The target was the HSP20 family molecular chaperone IbpA from Anaerolineae.

Target sequence: MDEFEKREQSRGTIKVTAQIVNLKLRYTPHAWHPATDLFETADEYLIKVEIAGLNEEDITVCIEGNSVLVSGERPLVNPDGAFHRLEIPYGEFNTMVDVPNDIDHKNIQAIYKNGFLEIRLPKILPVNIKVK

Starting minibinder: MTLREQLVAAVKSGKATEADIRALVEAIGREVKSPGREVMLALKELDTDPNAVLLRAAGKEVMKKNMQPVKVKQ

Folding the sequences together gives this model.
């Protein structure tokens, strides 16, 4: 370890704490948010998310009540070169959709194909209670 | 103030400890109808705040505990 690094390490607890706060400020990644539609028919909701360049195992879909969370990470593979234009978002992504009515959690389907994630969410149909 | 508002304010203050954040997240888990949603809304409100890293681990625990996974197929 060179003398410069030893001096930095020996400057005390207060400076180390301030450096940790500064590192958090520099390295807090912003998740990007893929374009997302919510569509409704009589029988179901359809969520369609535009997220190209992944495999289905890179995408997490989770549900709580009427909220659907889609998350994952699109990695920037390590290119040996220089970007002249960098507009495609990379890194962690998420989008969350609240559906307006209750859904049947047991029959939800999520399919990833052609760069689109489609989530079909059947509505809960009323159950008639018959009195014998 | 709602618990989500308290959580956001605590994170933004820069003075809350990880234990303080975890206690608020645990209170959300006990008291609100959709704890995963509430934590995600807090993270969204804190999207550009560098202190949001303090919420990340506790938030993931609440989301994992409360949100049902759906298998993605090809």
């Amino acid at each position: 370890m060179d003398e410069f690094e030893k001096r930095e390490q020996s400057r005390g607890t207060i400076k180390v704490t301030a450096q940790i706060v500064n590192l958090k400020l520099r390295y807090t990644p912003h998740a990007w948010h893929p374009a997302t539609d919510l569509f409704e028919t009589a029988d179901e909701y359809l969520i369609k998310v535009e997220i190209a360049g992944l495999n289905e195992e890179d995408i997490t879909v989770c549900i709580e009540g009427n909220s659907v969370l889609v998350s994952g990470e699109r990695p920037l593979v390590n290119p040996d070169g220089a970007f002249h234009r960098l507009e495609i978002p990379y890194g962690e992504f998420n989008t969350m959709v609240d559906v307006p009515n209750d859904i049947d959690h047991k029959n939800i389907q999520a399919i990833y194909k052609n760069g689109f994630l489609e989530i079909r969410l059947p509505k809960i149909l009323p159950v008639n209670i018959k009195v014998k | 103030m709602t618990l989500r508002e308290q959580l956001v304010a605590a994170v933004k203050s820069g003075k809350a400890t990880e234990a303080d954040i975890r206690a608020l997240v645990e209170a959300i888990g006990r008291e609100v109808k959709s704890p995963g949603r509430e934590v995600m809304l807090a993270l969204k409100e804190l999207d550009t705040d560098p202190n949001a890293v303090l919420l990340r681990a506790a938030g993931k625990e609440v989301m994992k505990k409360n949100m049902q996974p759906v298998k993605v197929k090809q």

All structures, and all gains, losses or ties in binding, were computed rather than measured.

Round 1 tried M40L in the binder's third helix, and predicted affinity was lower. Methionine had rested against target L69, N94 and M96, while leucine kept L69 and M96 but lost N94. The shorter, branched side chain probably could not span this patch, and the starting sequence remained the working design.

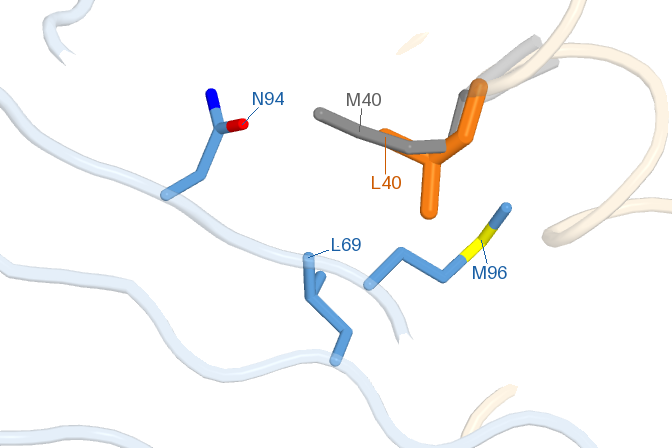
M40L beside target L69, N94 and M96, with the old side chain gray, the new one orange and target residues blue. In every panel, a dashed line is a polar contact in that particular model; the text goes by what most predictions agree on, which may be fewer bonds.

With M63F in the fourth helix, round 2 made the modelled interaction much stronger. Methionine had only grazed target L69, whereas phenylalanine settled against it, and binder R56 gained contact with target A31. A broad, rigid ring plausibly covered the hydrophobic leucine more fully. M63F entered the working design.

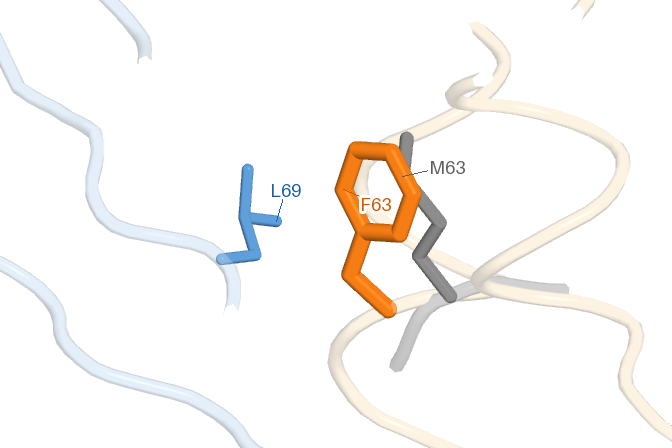
M63F beside target L69.

Round 3 placed Q68L in the binder's C-terminal tail, and computed binding was about the same. The main-chain hydrogen bond with target I63 survived. Glutamine's hydrogen bond to the backbone of target H105 gave way to leucine packing against that residue, apparently an even trade. The mutation was not kept.

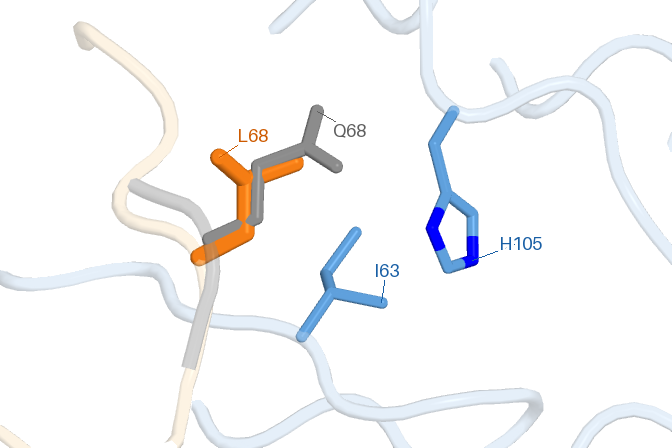
Q68L with target I63 and H105.

M67V, in round 4, sent computed binding sharply down. This tail methionine had lain across target C62, I63, E64 and L69, but valine reached only C62 and E64. Binder R56 also lost its contact with target A31 and its salt bridge to target E92, although binder S34, R37 and L41 gained contacts. Valine was probably too short for the site, and methionine stayed.

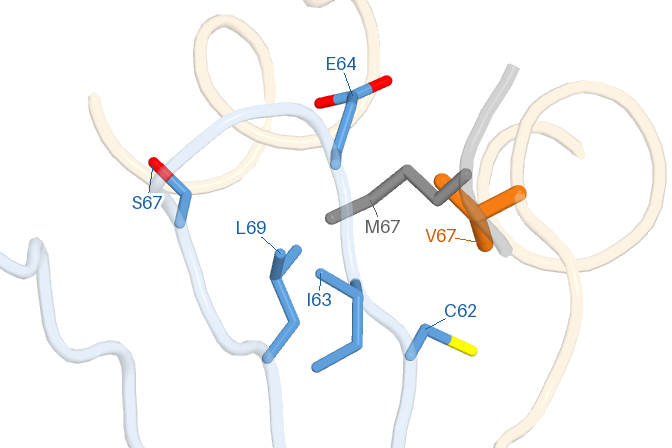
M67V among target C62, I63, E64, S67 and L69.

Round 5 brought L55I to the fourth helix, and predicted affinity was much lower. Neither side chain made lasting contact with the target, and binder R37 even gained contact with target M96, so the interface did not explain the loss. Isoleucine's branching near the backbone may have suited the helix less well.

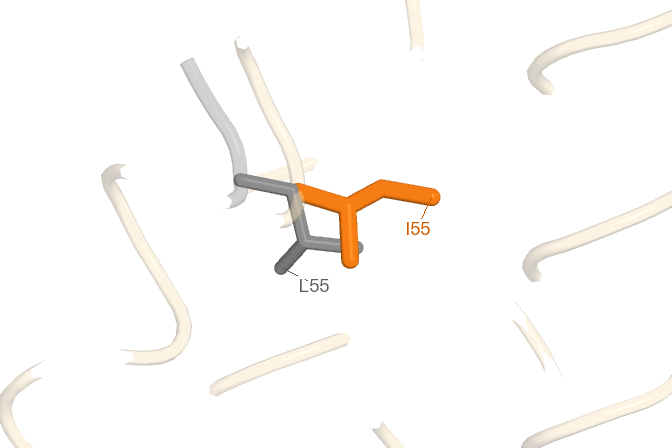
L55I, with no target residue near enough to be drawn.

In round 6, the loop mutation T48V left the modelled interaction much weaker. Threonine had only brushed target H30, and valine formed a backbone hydrogen bond to it. However, binder D47 lost its packing against target H33, binder R56 left target A31, and binder Q68 lost its hydrogen bond to target H105. These scattered losses may have outweighed the local gain.

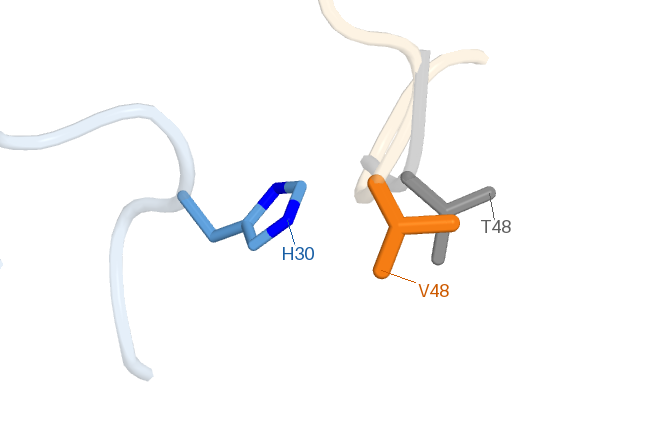
T48V near target H30, with the old binder laid onto the new pose.

Round 7 tested P35F at the start of the third helix, and computed binding fell steeply. Proline had scarcely met target E64, while phenylalanine lay against it and made a backbone hydrogen bond to it. Nearby, binder R37 lost its own backbone bond to E64 and its packing with target S67, though it gained packing with target D98. Replacing a natural helix starter with a bulky ring may have unsettled this end of the helix.

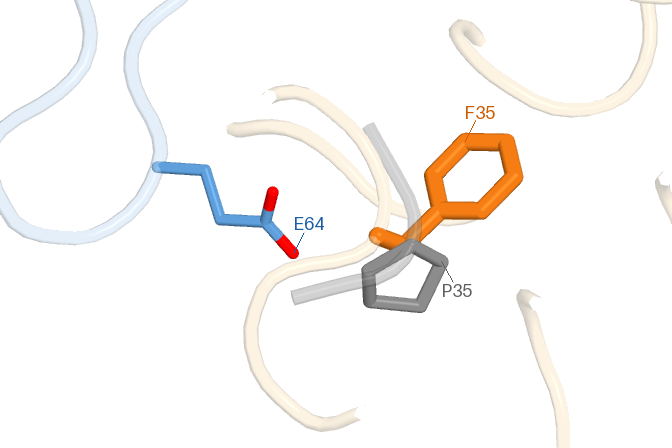
P35F beside target E64.

Under V70N in round 8, predicted affinity was far lower. This tail valine had paired its backbone with target V61 and nestled among target V61, I63 and I108. The variant could not be placed reliably on the target, so its contacts were unknown. A polar amide would likely be costly to bury in such a hydrophobic site.

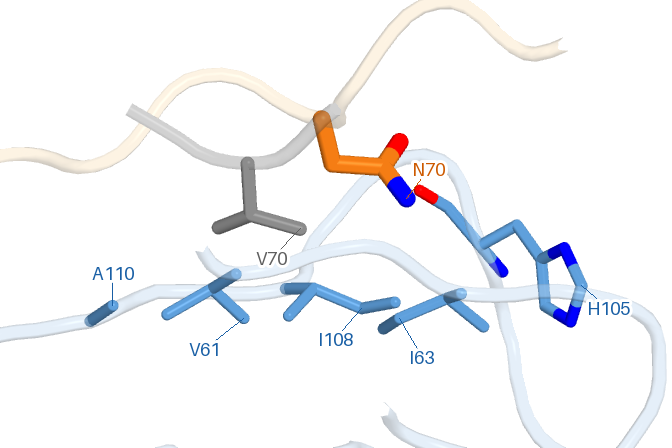
V70N laid onto the earlier design's pose, with target V61, I63, H105, I108 and A110.

Round 9 made the tail mutation K71R, and the modelled interaction was essentially unchanged. Lysine and arginine each only skimmed target A110, consistent with one long, positive side chain standing in for another. The working design kept lysine.

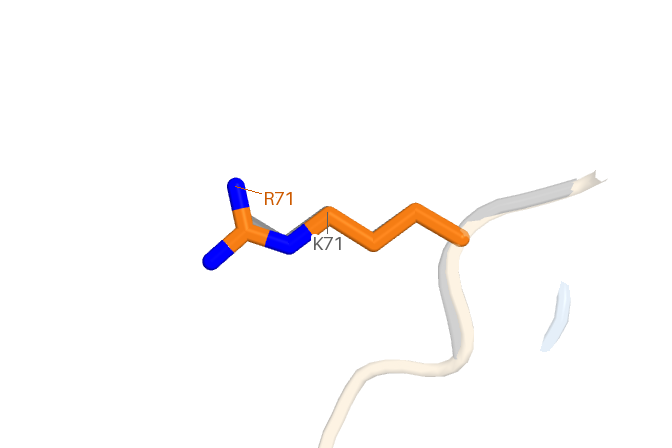
K71R, with no target residue close enough to appear.

V53I in the fourth helix lowered predicted affinity in round 10. Valine had made glancing contact with target T28 and P29, while the larger isoleucine held no stable contact at all. The extra methyl group may have fitted poorly, though such faint contacts offered little explanation.

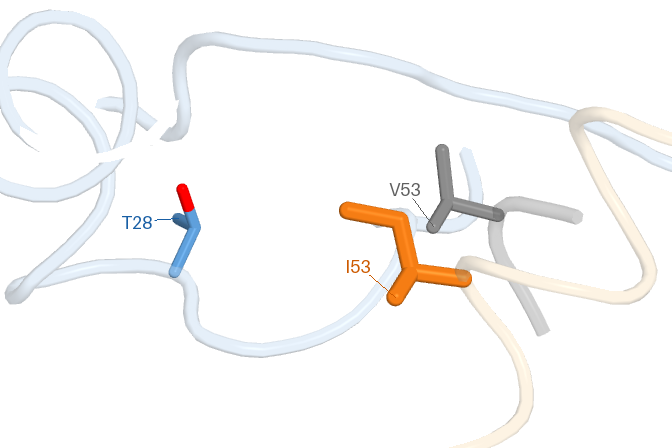
V53I near target T28.

Round 11 tried Q68N, and computed binding went down. The main-chain bond with target I63 persisted, but the hydrogen bond to the backbone of target H105 disappeared. Asparagine, a carbon shorter than glutamine, probably could not reach H105, and unlike leucine it supplied no packing in exchange.

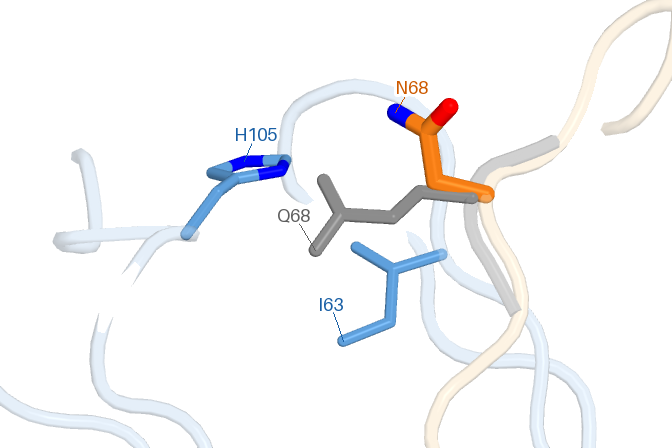
Q68N with target I63 and H105.

In round 12, K71F weakened the modelled interaction greatly. Where lysine had hardly touched target A110, phenylalanine pressed against target E56, I59, A110, I111, Y112 and L117, and binder S34, R37 and L41 also gained contacts. Yet binder V72 lost target E56 and V61, and binder K73 lost its main-chain bond with target A110. The ring appeared to take over its neighbour's site and disturb the tail's backbone pairing.

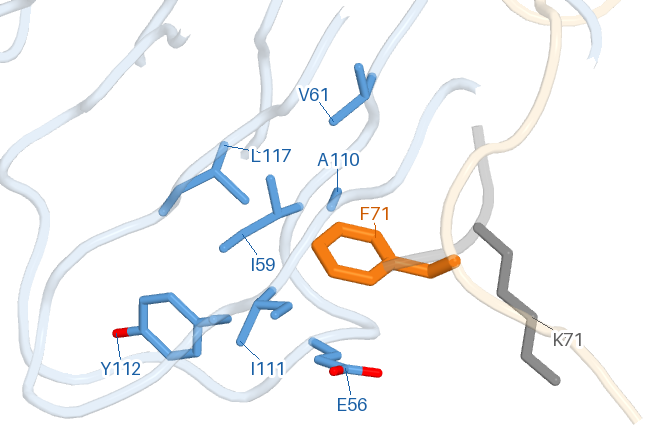
K71F among target E56, I59, V61, A110, I111, Y112 and L117.

Round 13 introduced P69M in the tail, and predicted affinity was higher. Proline had sat at the fringe of target V61 and C62, whereas methionine made firm contact with C62. Binder R56 lost contact with target H30, and binder M67 with target L69. The added nonpolar packing may have helped, as may freeing an extended backbone from proline's ring. P69M joined M63F in the working design.

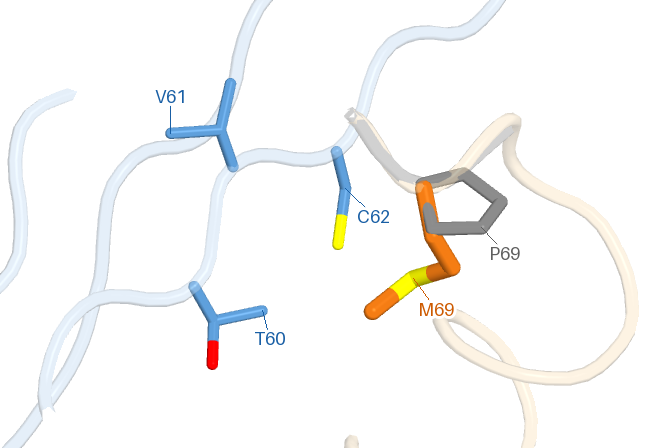
P69M beside target T60, V61 and C62.

T48V returned in round 14 on the updated working design, and computed binding again dropped far. This time both residues only grazed target H30, and binder D47 lost its backbone hydrogen bond to that histidine. Binder M40 and L43 parted from target S67 and M96, respectively, while binder K60 gained a salt bridge to target E92 and binder M69 reached target T60. Since valine resembles threonine in shape, both rounds suggested that the hydroxyl helped organise this loop.

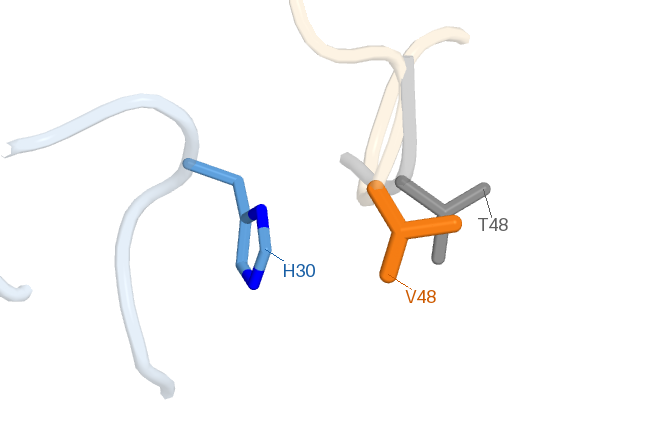
T48V and target H30, with the old binder superimposed on the new pose.

With the loop mutation P50W in round 15, predicted affinity was much lower. Proline had lightly touched target P29, and tryptophan lay against both K24 and P29 of the target. The gains at binder K60 and M69 recurred, as did the losses at binder M40 and L43, and binder R56 lost packing with target E92. The large ring, or the loss of proline's stiffness, may have shifted how the helices sat.

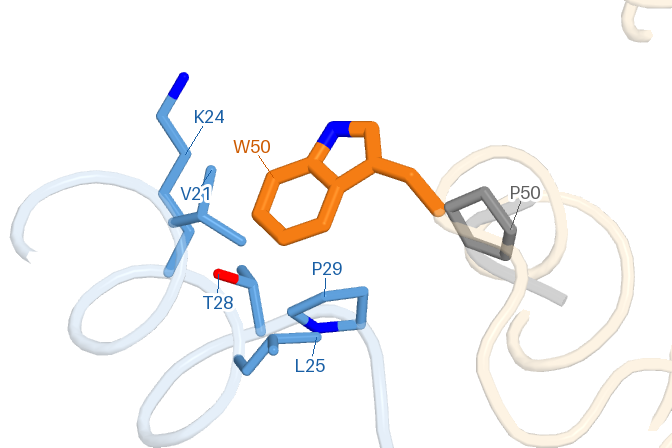
P50W with target V21, K24, L25, T28 and P29.

Round 16 repeated M40L, and the modelled interaction got weaker. Leucine again held target L69 and M96, this time giving up target S67. In both backgrounds it lost a polar residue bordering the hydrophobic patch, supporting the idea that methionine's reach mattered.

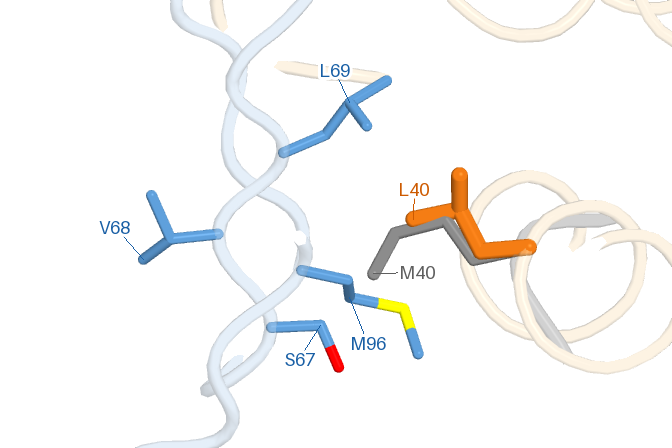
M40L beside target S67, V68, L69 and M96.

Q74R, at the binder's C terminus, left computed binding about level in round 17. Either side chain made only marginal contact with target E56, I111 and Y112, and the new positive charge formed no salt bridge with E56. Binder V72 gained contact with target I59, but the mutation was not carried forward.

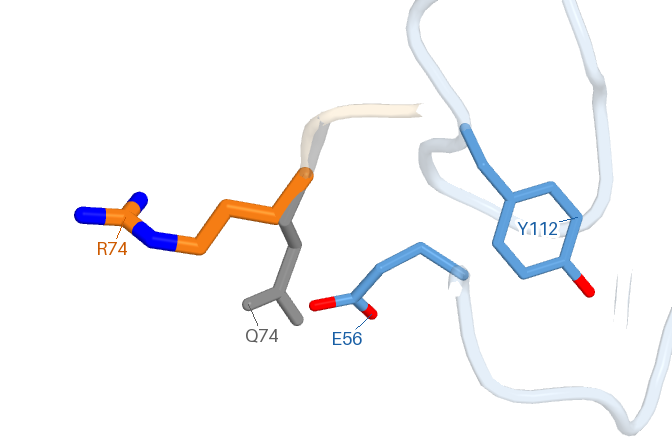
Q74R near target E56 and Y112.

Round 18 tested N51R at the start of the fourth helix, and predicted affinity was lower. Neither residue engaged the target consistently, so contacts gave no explanation. Asparagine often caps the beginning of a helix, a role arginine might have filled less well.

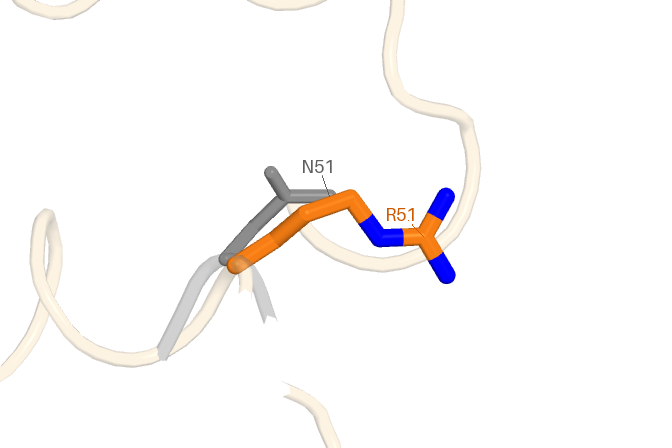
N51R, with no target residue within drawing range.

In round 19, Q68L was tried again and the modelled interaction held roughly steady. As before, the main-chain bond with target I63 remained, and packing against target H105 replaced the hydrogen bond to its backbone. Glutamine was retained.

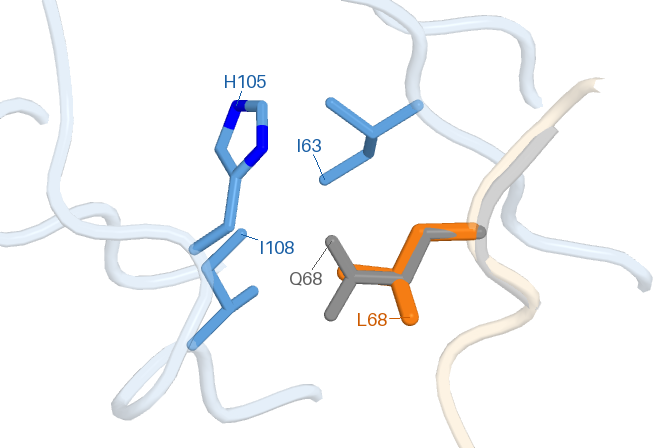
Q68L with target I63, H105 and I108.

The best design overall carried M63F and P69M. Its predicted affinity was much higher than that of the start, and its interface was modelled with confidence.

Final sequence: MTLREQLVAAVKSGKATEADIRALVEAIGREVKSPGREVMLALKELDTDPNAVLLRAAGKEVFKKNMQMVKVKQ

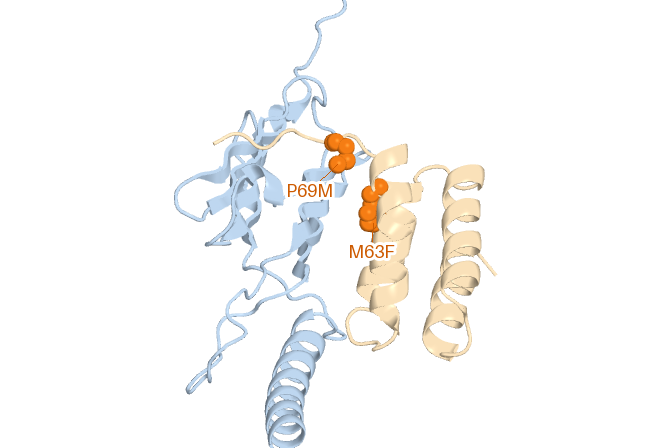
The whole final complex, with the target pale blue, the binder pale orange and the side chains changed by M63F and P69M as orange spheres.

For this target, the predictions favored an extended tail whose backbone, at binder Q68, V70 and K73, paired with target I63, V61, A110 and Y112. Nonpolar side chains accompanied that pairing: long methionines at binder 67 and 69 around target C62, and valines at binder 70 and 72 against target V61 and its hydrophobic neighbours. Binder 68 accepted glutamine or leucine, both able to reach target H105, while binder 71 accepted lysine or arginine and binder 74 glutamine or arginine.

On the helices, the predictions favored an aromatic ring at binder 63 against target L69 and a flexible methionine at binder 40 across target L69 and M96. Polar contacts surrounded these in the final model, linking binder R37 to target E64, S67 and D98, binder D47 to target H30 and H33, and binder R56 to target P29 and E92, though those binder positions were never mutated.

Computed binding suffered from shorter side chains at binder 40, 67 and 68, a polar one at 70, and even conservative swaps at 48, 53 and 55, as well as from arginine at 51. Large aromatics at binder 35, 50 and 71 were also disfavored, each gaining contacts of its own while established ones elsewhere were lost.